Review of mutations in a nanobody designed against a Roseateles DUF2917 protein

Target, a DUF2917 domain-containing protein from Roseateles (possibly a single domain of it): MDSTITRTEITALPGSQRQQLELPASAASQLLKLRPGQRLLVQVSQGCLWLTRDGHLDDIFLPRGAQLQLQQAGNYRLGAFGPADAAVITSAL

Starting binder, a 113-residue nanobody (VHH): QVQLQESGGGLVQPGGSLRLSCAASGTFSRNSLLGWYRQAPGKERELVASIAASGVTAYAESVEGRFTISRDNVKNTLYLQMNSLKPEDTAMYYCRDRYTDSWGQGTQVTVSS

Residues are numbered sequentially along each chain, not by an antibody scheme. All structures and binding outcomes here are computed predictions, with no affinity measurements behind them.

The site spanned the target's strand residues W50, T52, R53, F61, R77 and A80 and the loops around them. In the starting model, the binder's CDR1 reached from the target's T52–L57 stretch to W50 and F81, and CDR2 lay against F61 and F81. CDR3 met the target's S26–S29 loop, D54, R77 and A80, while the binder's framework residue L47 rested on G82 and P83. The starting design served as the first running best.

1. Following A53->H in CDR2, predicted binding to the target was essentially unaltered. The alanine only grazed the target's D59, and the histidine did no more. A larger, polar side chain apparently found nothing useful to do at this edge of the interface, and A53 was kept.

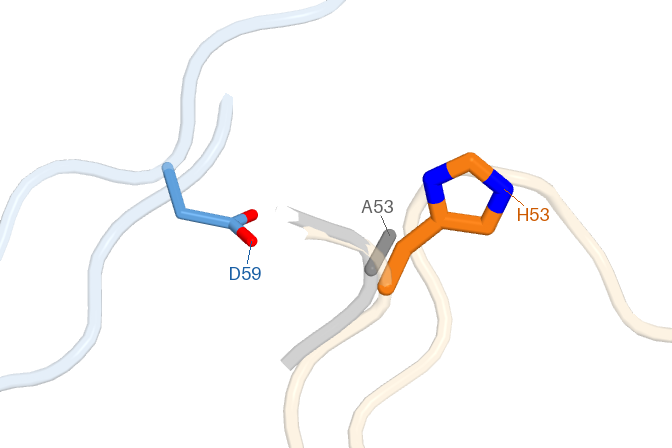
A53->H beside the target's D59, with the old side chain in gray, the new one in orange and target residues in blue. In every panel, a dashed line is a polar contact in that particular model; the text goes by what most predictions agree on, which may be fewer bonds.

2. When R98->K was introduced into CDR3, predicted binding improved. The arginine had hydrogen-bonded to the backbone of the target's A27 and A80, and through its own backbone to S29. Lysine kept the A80 and S29 bonds, traded A27 for A25 and lay against W50. The binder's Y37 also gained contact with the target's S26, and Y99 with W50. Lysine's slimmer tip probably fitted better among the backbone carbonyls while its methylene chain covered the indole. This variant became the running best.

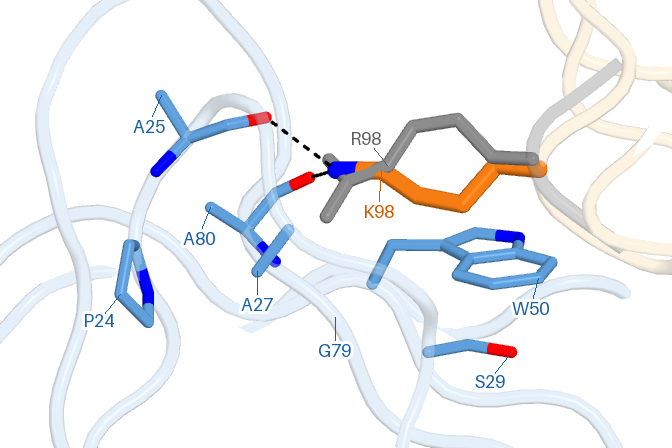
R98->K among the target's A25, A27, S29, W50 and A80.

3. With S29->A in CDR1 and K98->L in CDR3, binding was predicted to weaken. The binder's residue 29 had no lasting target contact in either form. Leucine at 98 sat against the target's A28, S29 and W50 and kept the backbone bond to S29, but could not donate hydrogen bonds to A25 and A80. The binder's Y37 picked up a bond to the A25 backbone. Loss of the lysine amine is the likelier cause, although the mutations were not separated. Neither was kept.

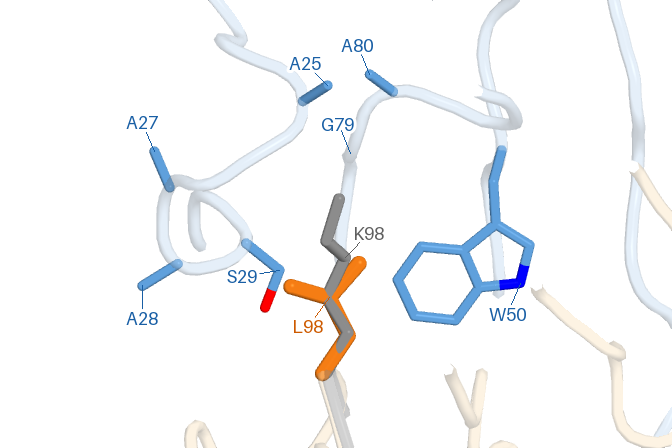
K98->L with the target's A25, A28, S29, W50 and A80.

4. Following Y99->M in CDR3, predicted binding was reduced. The tyrosine had lain against the target's W50, T52, D54 and R77 and hydrogen-bonded to D54, whereas methionine reached only R77. A flexible thioether seemed a poor substitute for a broad ring with a hydroxyl donor. Y99 stayed.

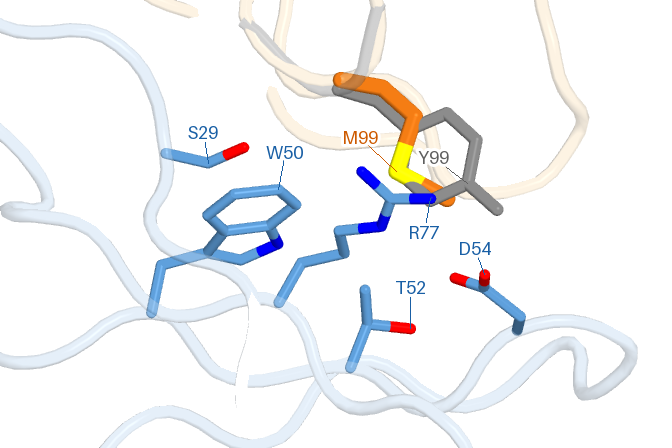
Y99->M near the target's W50, T52, D54 and R77.

5. When V56->I was introduced into CDR2, predicted binding was left essentially unchanged. Both side chains rested on the target's F61 and F81, so the extra carbon brought no new partner. A backbone hydrogen bond from the binder's A53 to the target's D59 disappeared without evident cost. The running best kept V56.

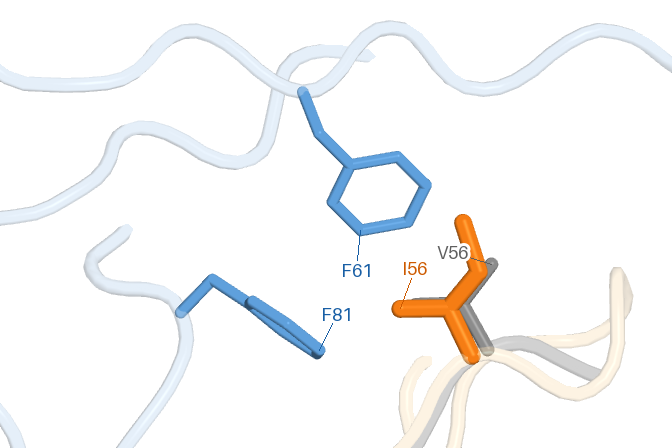
V56->I against the target's F61 and F81.

6. With Y99->E, binding was predicted to weaken sharply. The variant could not be placed on the target with confidence, so its contacts are unknown. Glutamate removed the ring and would have brought a negative charge near the target's D54, which the neighbouring R77 presumably could not offset. The mutation was discarded.

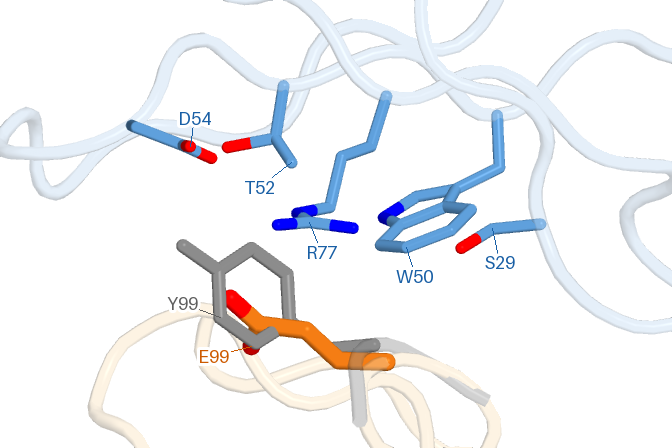
Y99->E shown with the target's W50, T52, D54 and R77.

7. Following L33->Y in CDR1, predicted binding was enhanced. Tyrosine preserved the leucine's contacts with the target's W50 and F81 and added a hydrogen bond to the backbone of G82. Elsewhere, the binder's N31 settled against the target's D54, and the binder's S54 gained a backbone hydrogen bond to D59. The ring plausibly suited its aromatic neighbours, with the hydroxyl reaching a polar group that leucine could not use. The new running best carried Y33 and K98.

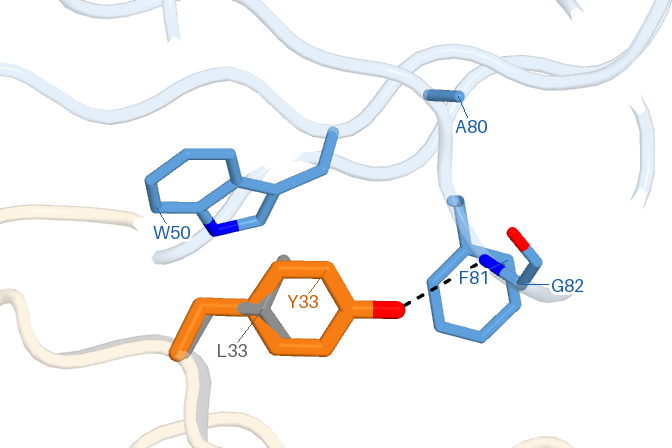
L33->Y beside the target's W50, F81 and G82.

8. When Y33->L and the CDR2 mutation A58->D were introduced together, predicted binding was greatly weakened. No reliable binding mode emerged. The reversion gave up the bond to the target's G82, but L33 had supported a bound model in variant 2, which differed from this one only at 58. That points to the aspartate, probably because it put a charge where alanine had touched the nonpolar ring of the target's F81. Both mutations were dropped.

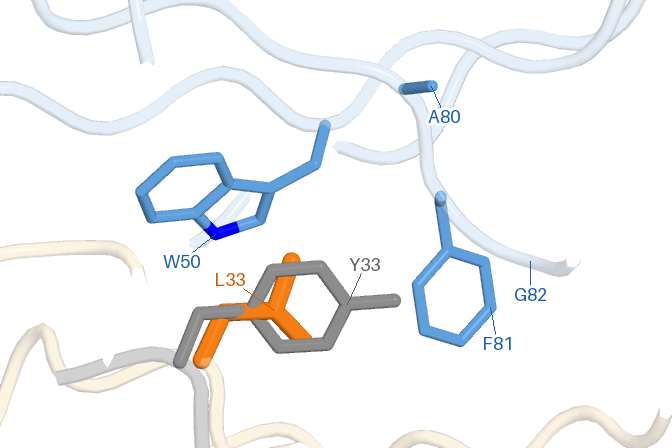
Y33->L shown with the target's W50, F81 and G82.

9. With Y33->F and the CDR2 mutation S54->K, binding was expected to fall steeply. The model again failed to settle on a placement. Phenylalanine lacked the hydroxyl that had reached the target's G82, and lysine replaced a small serine that had bonded to D59 through both side chain and backbone. A favorable charge near D59 did not save the pair, and the loss could not be assigned to either mutation. The running best was unchanged.

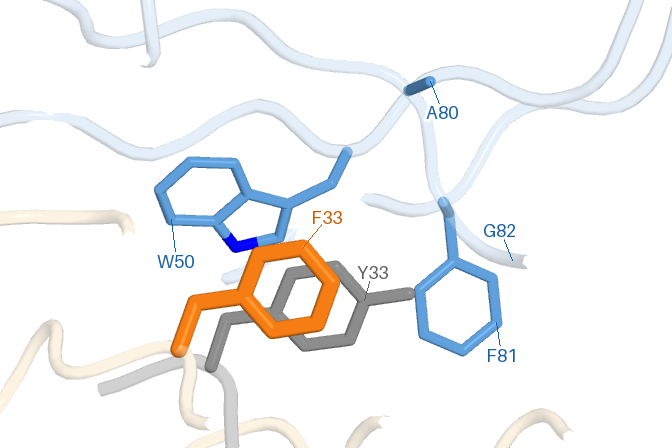
Y33->F shown with the target's W50, F81 and G82.

10. Following A52->D in CDR2 and K98->F, predicted binding was greatly reduced. There was no trustworthy complex to inspect. Aspartate would have pressed a charge against the target's F61, where alanine had packed, and phenylalanine would have put a rigid ring where lysine bonded to the A25 and A80 backbone. Either could have been responsible, and neither was kept.

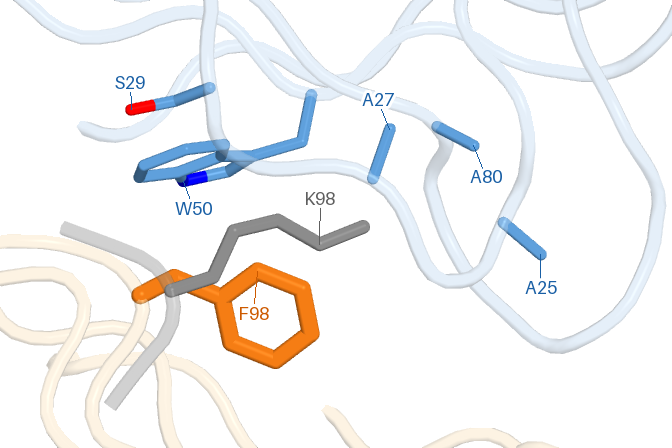
K98->F, with the variant laid onto the earlier design's pose, near the target's A25, S29, W50 and A80.

11. When Y33->L and K98->F were introduced into the running best, predicted binding was severely weakened. This variant also lacked a credible bound arrangement. It differed from variant 2 only at 98, which implicates phenylalanine beyond any cost of the reversion. Leucine at 98 had still allowed a bound model, so the ring's bulk probably added to the loss of the amine. Y33 and K98 stayed.

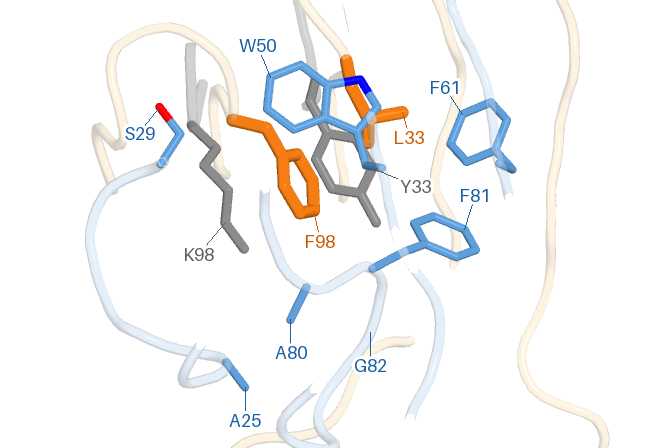
K98->F and Y33->L shown with the target's A25, S29, W50, A80, F81 and G82.

12. With Y33->L and V56->T, binding was predicted to weaken. Leucine still touched the target's W50 and F81 but lost the G82 bond, while threonine met F61 and F81 as valine had. The binder's N31 lost contact with the target's D54, and the backbone bonds from the binder's A53 and S54 to D59 disappeared. This largely undid the gains of variant 7, making the reversion the likelier cause. The pair was not carried forward.

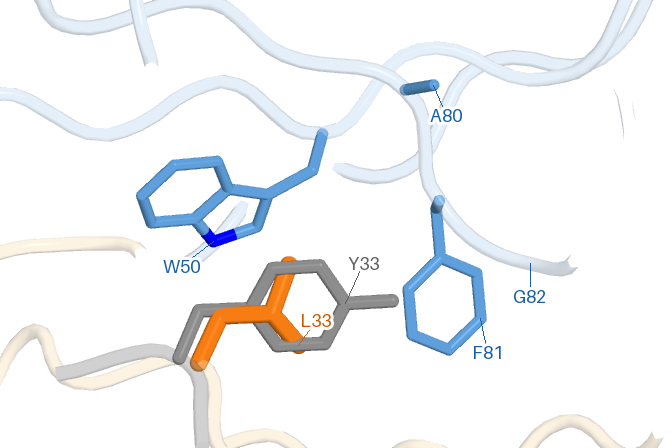
Y33->L beside the target's W50, F81 and G82.

13. Following S54->N, predicted binding was reduced. Asparagine lost the serine's side-chain and backbone hydrogen bonds to the target's D59 and leaned on F61 instead. Contacts of the binder's N31 with the target's D54, and of K98 with the target's S29, also lapsed. The short hydroxyl probably suited the spacing to D59 better than a longer amide did. S54 was kept.

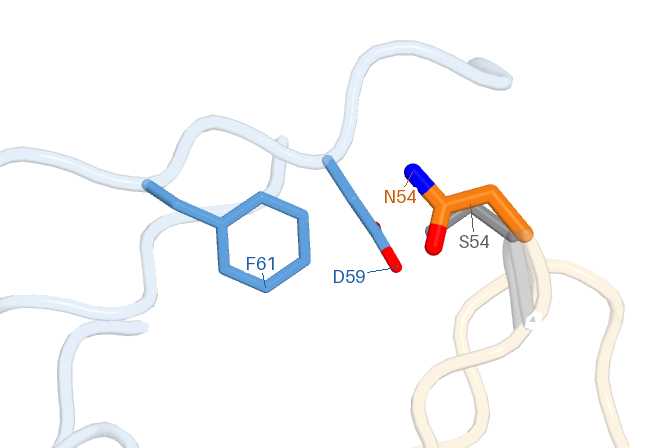
S54->N near the target's D59 and F61.

14. When V56->A was introduced, predicted binding stayed about the same. Even alanine remained in contact with the target's F61 and F81. Together with the isoleucine result, this suggested that size mattered little here among aliphatic side chains. The running best retained V56.

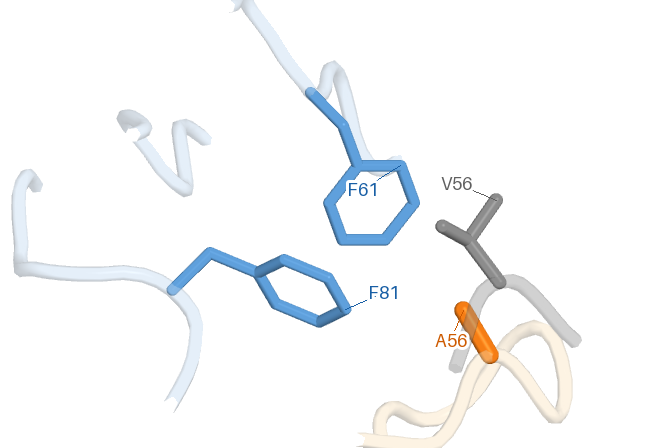
V56->A against the target's F61 and F81.

15. With S54->D and the CDR3 mutation R96->L, binding was predicted to weaken greatly. Aspartate replaced the serine's bonds to the target's D59 with a close approach of like charges. Leucine merely brushed the target's A27, where arginine had bonded to the backbone of S26 and A27. The binder's K98 also lost its packing against the target's S29, and Y99 against W50, although Y37 gained a bond to the A25 backbone. Both mutations looked unfavorable, but their shares could not be separated. Neither was kept.

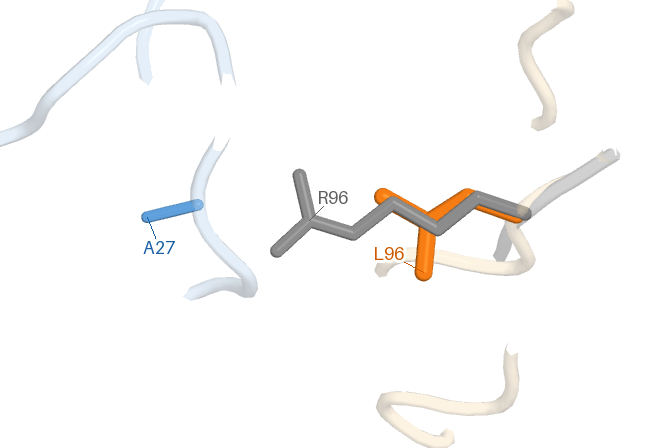
R96->L near the target's A27, with the old binder laid onto the new pose.

16. Following N31->Q in CDR1, predicted binding was sharply reduced. Glutamine kept the hydrogen bonds to the target's T52 and to the backbone of R53, G55 and H56, and still touched D54, but its packing moved from T52 to H56. The binder's S54 lost its backbone bond to D59, and Y99 no longer packed against the target's D54. These modest changes do not fully explain so large a drop. The extra methylene may have nudged the binder out of register, and N31 stayed.

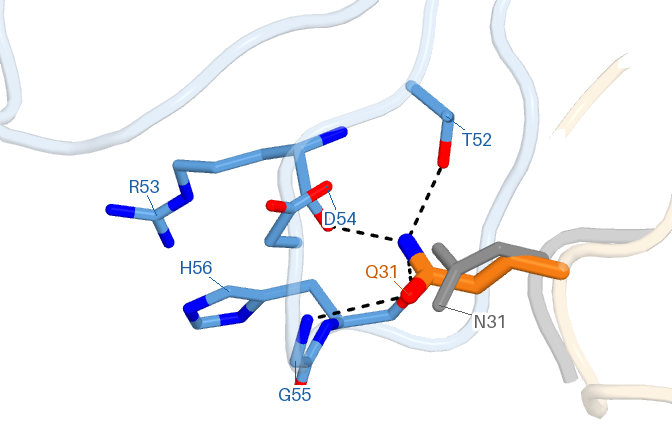
N31->Q among the target's T52, R53, D54, G55 and H56.

17. When Y99->Q was introduced, predicted binding was greatly weakened. No dependable pose was found. Glutamine is neutral and can donate hydrogen bonds, so charge repulsion could not be the general explanation for losses at 99. Methionine, glutamate and glutamine all lacked the ring that spanned the target's W50, D54 and R77, which was probably the important feature. Y99 was retained.

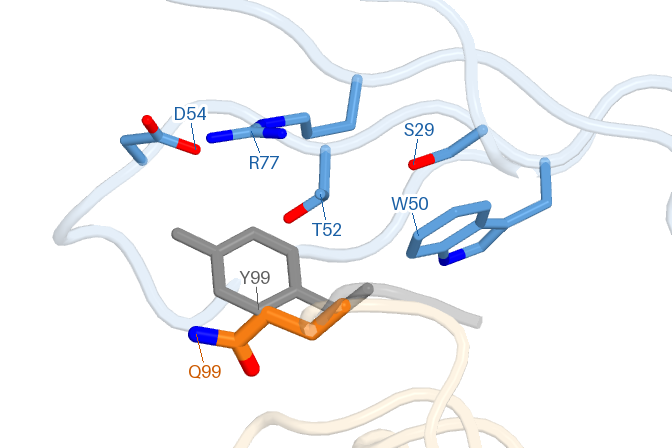
Y99->Q, with the variant laid onto the earlier design's pose, near the target's W50, T52, D54 and R77.

18. With R30->V in CDR1 and V56->T, binding was predicted to improve. Valine lay against the target's G55 and L57, as arginine had, and threonine kept the contacts with F61 and F81, so the contacts do not explain the gain. A compact nonpolar residue may suit L57 better than a long charged one, but neither mutation was tried alone. Both were carried into the new running best.

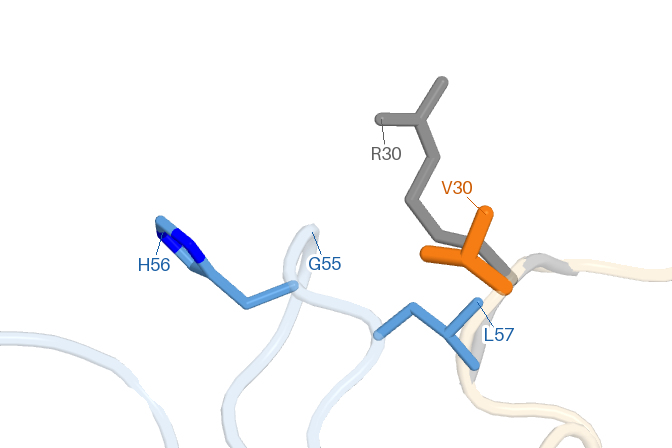
R30->V beside the target's G55, H56 and L57, with the old binder laid onto the new pose.

Variant 18 was the best design overall, carrying R30->V, L33->Y, V56->T and R98->K. It was predicted to bind far better than the starting design, with a confidently modelled interface.

Final binder: QVQLQESGGGLVQPGGSLRLSCAASGTFSVNSYLGWYRQAPGKERELVASIAASGTTAYAESVEGRFTISRDNVKNTLYLQMNSLKPEDTAMYYCRDKYTDSWGQGTQVTVSS

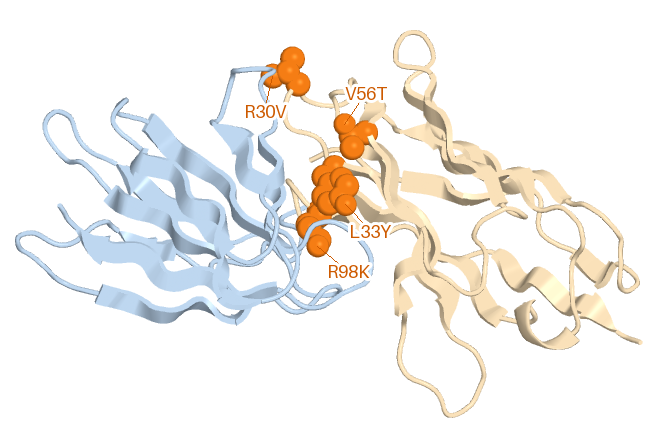
The whole final complex, with the target in pale blue, the binder in pale orange and the side chains that differ from the start as orange spheres.

For this target, the predictions favor a binder that covers the aromatic residues W50, F61 and F81 while hydrogen-bonding to the exposed loop backbone around them. Binder positions 31, 33, 98 and 99 appear to carry the interface. They favor asparagine at 31 for the target's T52–H56 stretch, tyrosine at 33 for W50, F81 and the G82 backbone, lysine at 98 for W50 and the A25 and A80 backbone, and tyrosine at 99 for W50, D54 and R77. Serine at 54 suits the target's D59. Arginine at 96 and alanine at 52 and 58 also look worth keeping, although they were changed only in paired mutations. There is more freedom at 53, which accepted histidine, and at 56, which accepted several small or aliphatic residues, and valine at 30 did well alongside T56.

The predictions argue against acidic side chains facing the target's aromatic rings or its D54 and D59, hydrophobic replacements at 98, loss of the ring at 99, and longer side chains at 31 or 54.